The target is a bacterial methyltransferase, or possibly one domain of it.

Target sequence: MFRRVWDWLAPGGDFVFSCEHPVFTAEGSQEWYPGPGGAPLHWPVDRYFTEGRRTARFLGCDVVKYHHTLTTYVQTLLETGFVLKALVEPKPDPRLMDVPGMADELRRPMMLLLSAHKPE

Starting binder sequence: MERVLIKEIAKNEDFSAFLYVDIEPDEDDDEGNLIFGVYLEIERSSGEIEEIHLADLHTAFYSEASLLFYLNSYVIFAELIVKNVYN

Predicted structure:
Amino acid sequence: MFRRVWDWLAPGGDFVFSCEHPVFTAEGSQEWYPGPGGAPLHWPVDRYFTEGRRTARFLGCDVVKYHHTLTTYVQTLLETGFVLKALVEPKPDPRLMDVPGMADELRRPMMLLLSAHKPE
Amino acid sequence: MERVLIKEIAKNEDFSAFLYVDIEPDEDDDEGNLIFGVYLEIERSSGEIEEIHLADLHTAFYSEASLLFYLNSYVIFAELIVKNVYN
Repeated sequence: MFRRVWDWLAPGGDFVFSCEHPVFTAEGSQEWYPGPGGAPLHWPVDRYFTEGRRTARFLGCDVVKYHHTLTTYVQTLLETGFVLKALVEPKPDPRLMDVPGMADELRRPMMLLLSAHKPE
Repeated sequence: MERVLIKEIAKNEDFSAFLYVDIEPDEDDDEGNLIFGVYLEIERSSGEIEEIHLADLHTAFYSEASLLFYLNSYVIFAELIVKNVYN
């Protein structure tokens, strides 16, 4: 995909994209390791260097997702020829911290945002 | 379909940028769940409008906290797009 974007993009252009964070996708179930009473104890990170297909289960449905390492995302951009302009891991809005469950979103990253520049 | 303004991302003499959510019923779901279509709309001073579909969020898959987190993350993503692509 990144080589195709490079070929299509005019020199001086920018490529901005989002994906699920490698910490979020690595184990694959996308469930907290449960503590007493089912409370979220730890977010599991496992199989991190085994890239590929994952199956997450939500409300009885299987969802197919893919896991890549942070190295794969960043290094593939660089080796294609892009200049990296931004890497962002979104955090919860501080104004919404009173929403039940929001504090858990500070405990692991969920999304990864990247901005890459094709030189002139 | 109902369109809700989430945030004005940018407004200057050259363009304005707004993040919208289109709210539609999930026709395949009997529980009253919704689909949030997330869109970034750019209007240039010429009057030309460009619209970018960023995501669909099926509310059946998210707690309230997760949904609000994703919406805010798409605000951040929209800000990054505007800064690096349209500035």

The site spans target strands bearing V16, F17, K85, M111, L113 and S115, loop residues including P90 to D93, and helical residues such as M102 and E105. The 87-residue minibinder meets it mainly through one helix. Every complex here is a computer model, so structures and binding outcomes alike are predictions rather than measurements. Each trial mutates the best design so far, called the reference.

## Trial 1: I81V and V85Y

Near the binder helix's end, I81 rests on target V16, while V85 grazes target D14 and V16. I'd call this pair a predicted loser for binding. V81 still meets V16, and Y85 hydrogen-bonds to the target backbone at D14 and V16. Those bonds may not repay the shortening at 81.

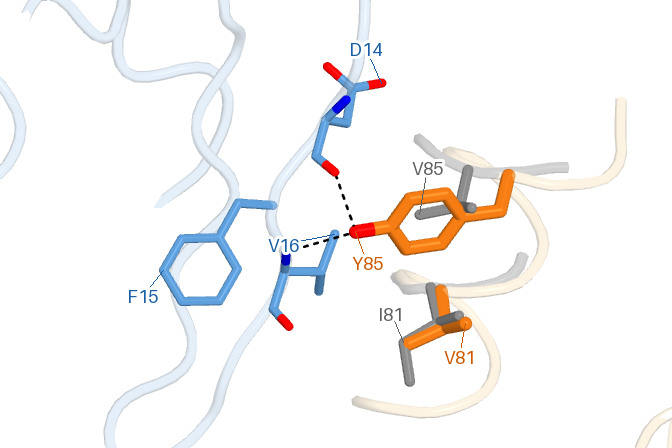
I81V and V85Y beside target D14, F15 and V16, with old side chains gray, new ones orange and target residues blue. Throughout, dashed lines are the polar contacts of just the one model drawn; the text follows the consensus of the predictions, so the two can differ.

## Trial 2: F61Y and F77Q

Binder loop residue F61 touches target F58, and helical F77 covers target V16, F17, S18 and L113. When both mutations are introduced, the modelled complex is about as tight as before. Y61 keeps its contact, while Q77 hydrogen-bonds to S18 and retains L113, perhaps offsetting the lost ring. The reference stays.

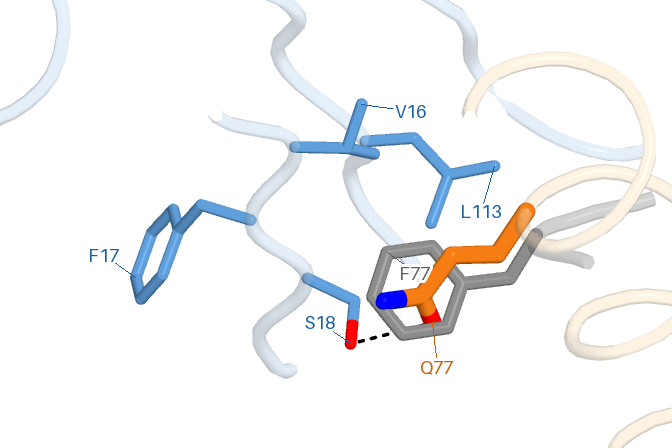
F77Q beside target V16, F17, S18 and L113.

## Trial 3: L68K and F69I

On the binder helix, L68 touches target V99, and F69 spreads across target P90, K91, P92, E105 and M110. For this variant, the interface is predicted to bind worse. K68 still reaches V99, but I69 gives up P90 and K91 while gaining target M102. Reduced coverage of the proline loop is a plausible cost, as is the charge beside V99.

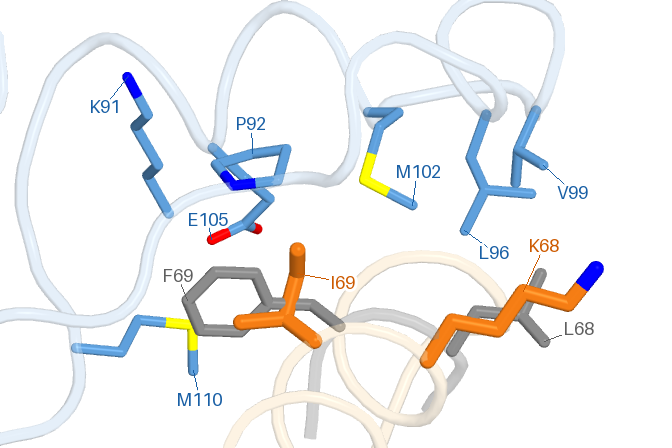
L68K and F69I near target K91, P92, V99, M102, E105 and M110.

## Trial 4: A65M and I81L

Binder A65 sits against target G101 and M102, and I81 against target V16. Computed binding suffers with this pair. M65 adds target V99 and E105, but L81 only brushes V16, and binder F69 loses target P90. The long methionine may shift the helix out of position.

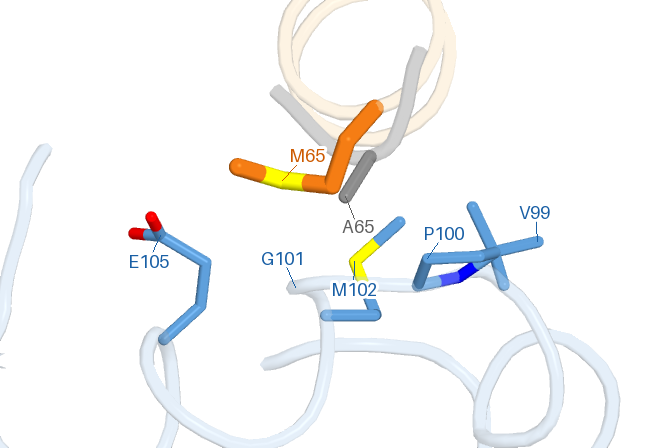
A65M beside target V99, G101, M102 and E105.

## Trial 5: N72R and I81D

Binder N72 hydrogen-bonds to the backbone of target K91, and I81 contacts target V16. With these mutations, predicted binding comes out far weaker than for the reference. The model cannot place the binder reliably, so the new contacts are unknown. Aspartate would suit a nonpolar valine poorly, but either mutation could be responsible.

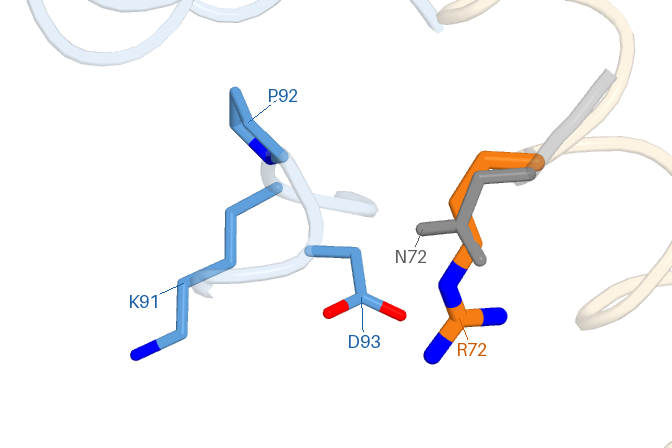
N72R near target K91, P92 and D93.

## Trial 6: A60N and S73L

Binder loop residue A60 skims target F58 and L59, while helical S73 lies against target P90 and M111. Set against the reference, the pair is predicted to underperform. N60 barely reaches L59. L73 keeps both partners, but binder E64 and A65 lose their target contacts, suggesting that bulk at 73 displaces the helix.

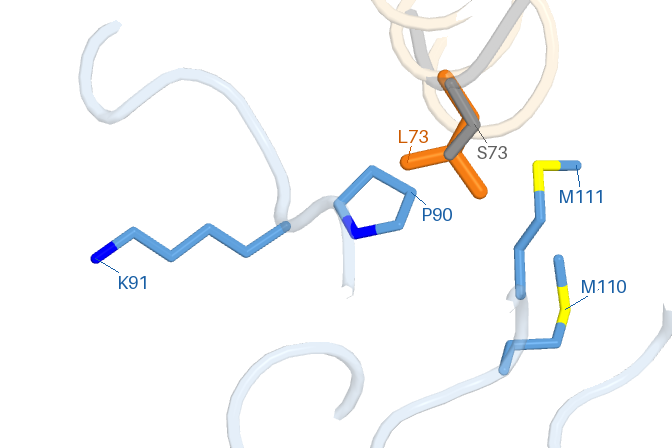
S73L beside target P90 and M111.

## Trial 7: F61Y and I76R

Binder F61 meets target F58, and I76 nestles against target P90 and L113. I'd call this combination a loser for computed binding. Y61 adds target L59, whereas R76 loses P90 and only grazes target V88 and L113. A long, charged side chain probably fits this nonpolar patch poorly.

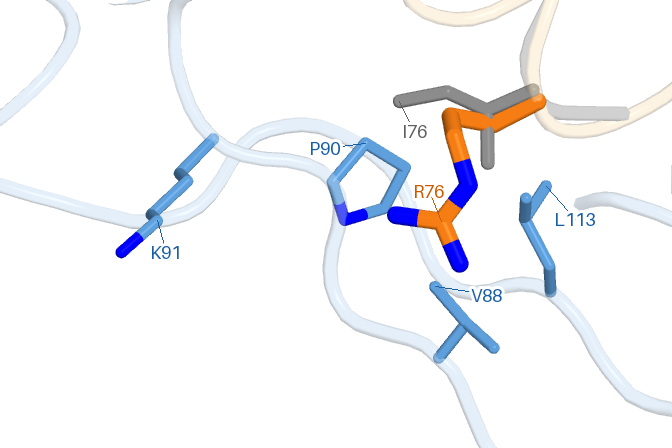
I76R near target V88, P90 and L113.

## Trial 8: F69E and S73M

Binder F69 covers target P90 to P92, E105 and M110, and S73 touches target P90 and M111. When these mutations are introduced, the predicted complex is weaker. M73 keeps its partners, but E69 leaves the proline loop and brings a negative charge close to E105. Lost packing and repulsion probably both contribute.

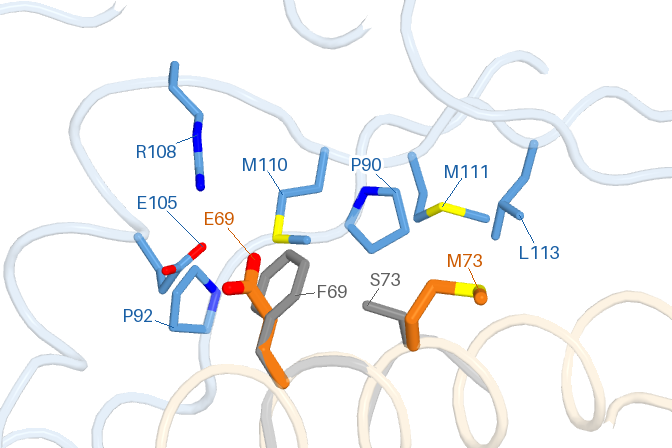
F69E and S73M near target P90, P92, E105, M110 and M111.

## Trial 9: S73T and F77L

Binder S73 contacts target P90 and M111, while F77 spans target V16 to S18 and L113. For this variant, the modelled interface binds better. T73 keeps both partners, L77 retains only F17 and L113, and binder L80 shifts onto L113. Threonine may fill a small gap while leucine lets the helix settle, though their effects cannot be separated. This design becomes the reference.

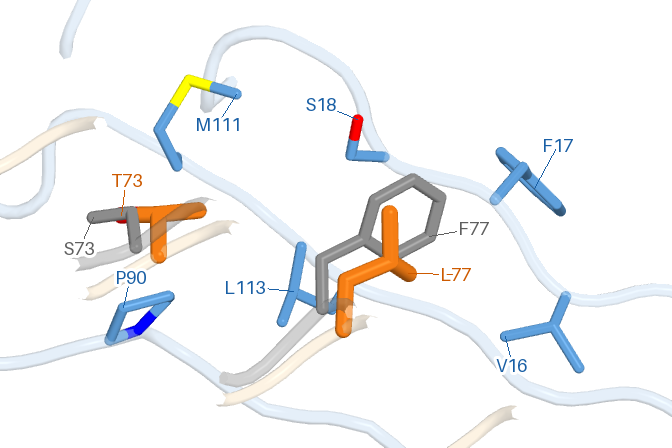
S73T and F77L beside target F17, P90, M111 and L113.

## Trial 10: A60G and F61Q

In the binder loop, A60 brushes target L59, and F61 lies on target F58 and L59. The pair neither helps nor hurts predicted binding appreciably. G60 has no lasting contact, and Q61 keeps only F58, suggesting that this loop contributes little. The reference is unchanged.

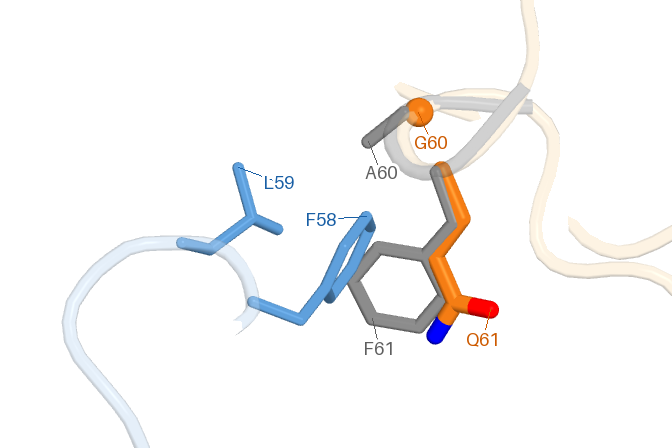
A60G and F61Q near target F58 and L59.

## Trial 11: L68E and L77M

Binder L68 rests on target L96 and V99, and L77 on target F17 and L113. With these mutations, computed binding comes out far weaker than for the reference. M77 adds target V16, but E68 loses V99 and only skims L96 and M102. As with the earlier lysine, charge at 68 probably suits these nonpolar neighbours badly.

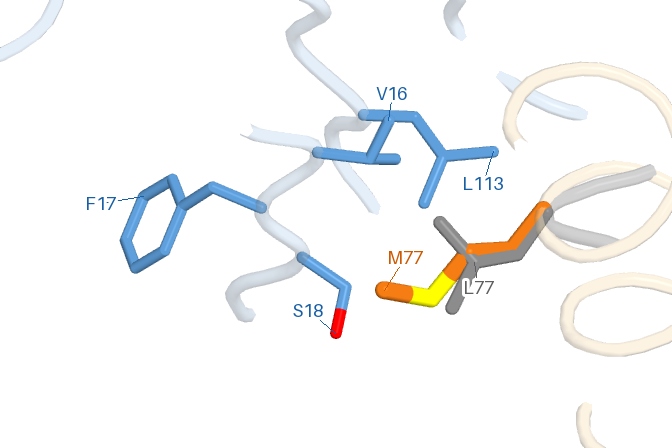
L77M beside target V16, F17 and L113.

## Trial 12: A10E and N84D

Binder A10, on a strand, has no stable target contact, while helical N84 hydrogen-bonds to target S115. The pair is predicted to outperform the reference. E10 remains off the interface, while D84 keeps the hydrogen bond and forms a salt bridge with target K85. That charge pairing is the likeliest explanation, although it is not tested alone. Both mutations carry forward.

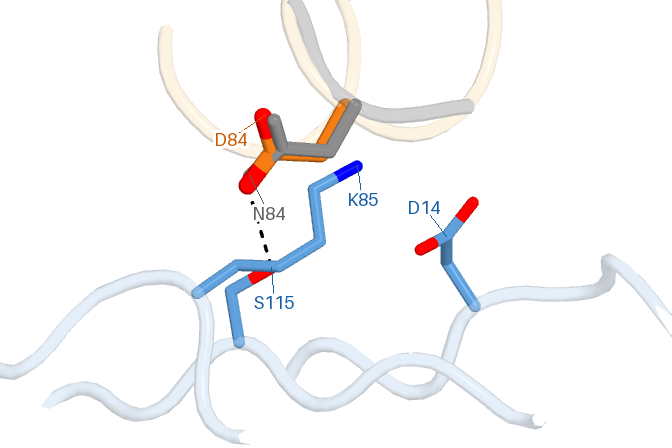
N84D near target D14, K85 and S115.

## Trial 13: T73M and L77Y

Binder T73 touches target P90 and M111, and L77 touches target F17 and L113. I'd call this pair a heavy loser for predicted binding. M73 keeps its partners and Y77 adds target V16 and S18, yet binder E64, A65 and L68 all shed contacts. Two larger side chains may lever the helix away.

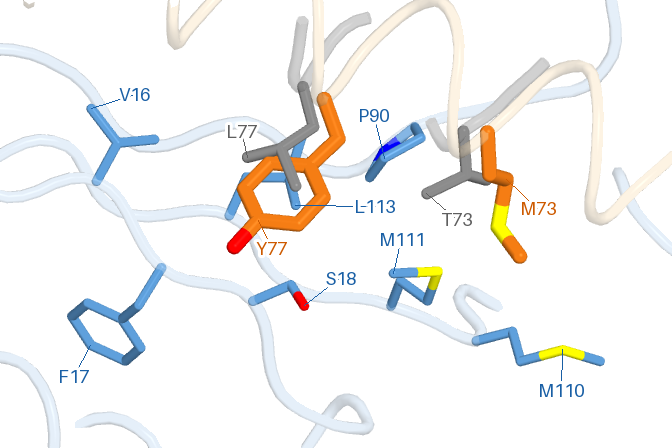
T73M and L77Y beside target V16, F17, P90, M111 and L113.

## Trial 14: A60M and F69I

Binder A60 grazes target L59, and F69 covers target P90 to P92, E105 and M110. When both are mutated, the modelled complex is much weaker. M60 packs against L59, but I69 again loses P90 and K91. The repeated pattern suggests that the loop needs the ring's broad face.

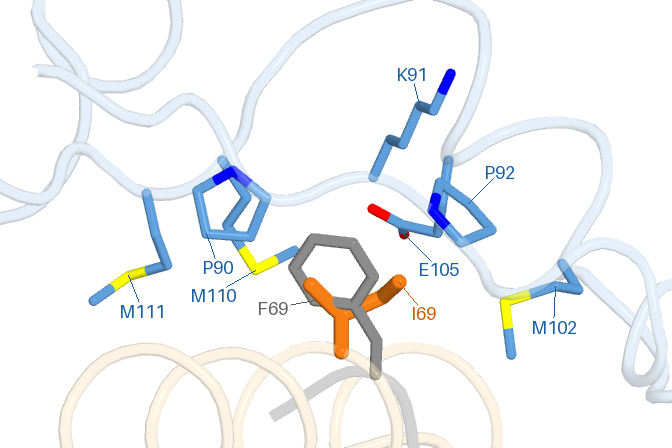
F69I near target P90, K91, P92, M102 and M110.

## Trial 15: F61Y and L77Y

Binder F61 contacts target F58 and L59, and L77 contacts target F17 and L113. For this variant, the interface is expected to bind worse. Y61 keeps both partners and Y77 again adds target V16 and S18, so the contacts do not explain the decline. Tyrosine may simply be too bulky at 77.

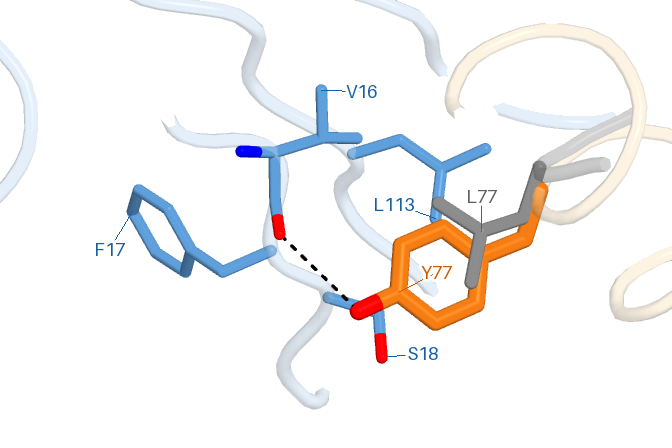
L77Y beside target V16, F17, S18 and L113.

## Trial 16: Y70L and N72Q

Binder Y70 lies on target M110 and M111, while N72 hydrogen-bonds to the target K91 backbone and touches target D93. This pair helps computed binding. L70 keeps both methionines. Q72 bonds to the backbone of both K91 and D93 and also meets target P92 and L96. Glutamine's extra reach may help, as may leucine's nonpolar fit. Both mutations are kept.

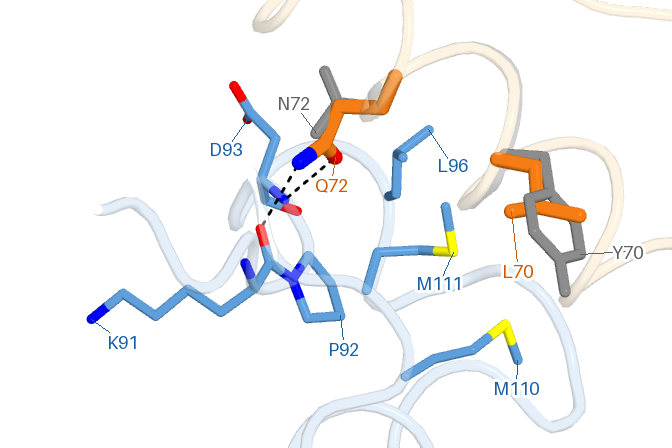
Y70L and N72Q beside target K91, P92, D93, L96, M110 and M111.

## What the target wants

The best design carries A10E, Y70L, N72Q, S73T, F77L and N84D. It is predicted to bind far better than the starting design, with a confidently modelled interface.

Final binder sequence: MERVLIKEIEKNEDFSAFLYVDIEPDEDDDEGNLIFGVYLEIERSSGEIEEIHLADLHTAFYSEASLLFLLQTYVILAELIVKDVYN

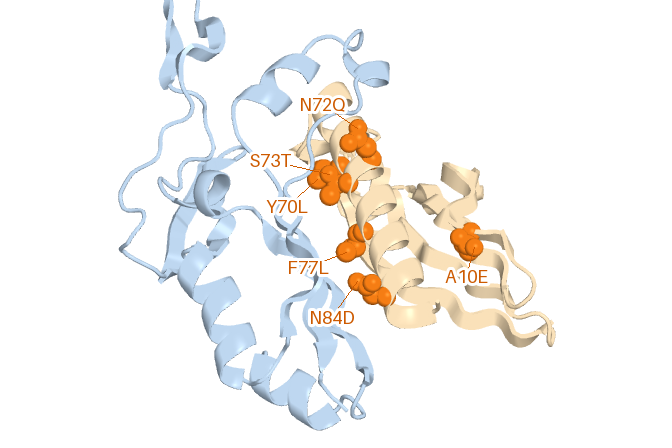
The final complex, with the target pale blue, the binder pale orange and mutated side chains as orange spheres.

Because mutations come in pairs, preferences at single positions remain inferences. The predictions favor a largely nonpolar binder helix face, with F69 over the target's proline loop, L68 on target V99, L70 on target M110 and M111, I76 and L77 on target L113, and I81 on target V16. Small side chains suit binder positions 65 and 73. Polar groups fit where they have partners: binder S66 with target E105, Q72 with the target loop backbone, and D84 with target K85 and S115.

The predictions disfavor charge at binder positions 68, 69, 76 and 81, arginine at 72, loss of the ring at 69, long side chains at 65 or 73, and tyrosine at 77. The binder loop at 60 and 61 appears to matter less than a closely seated helix.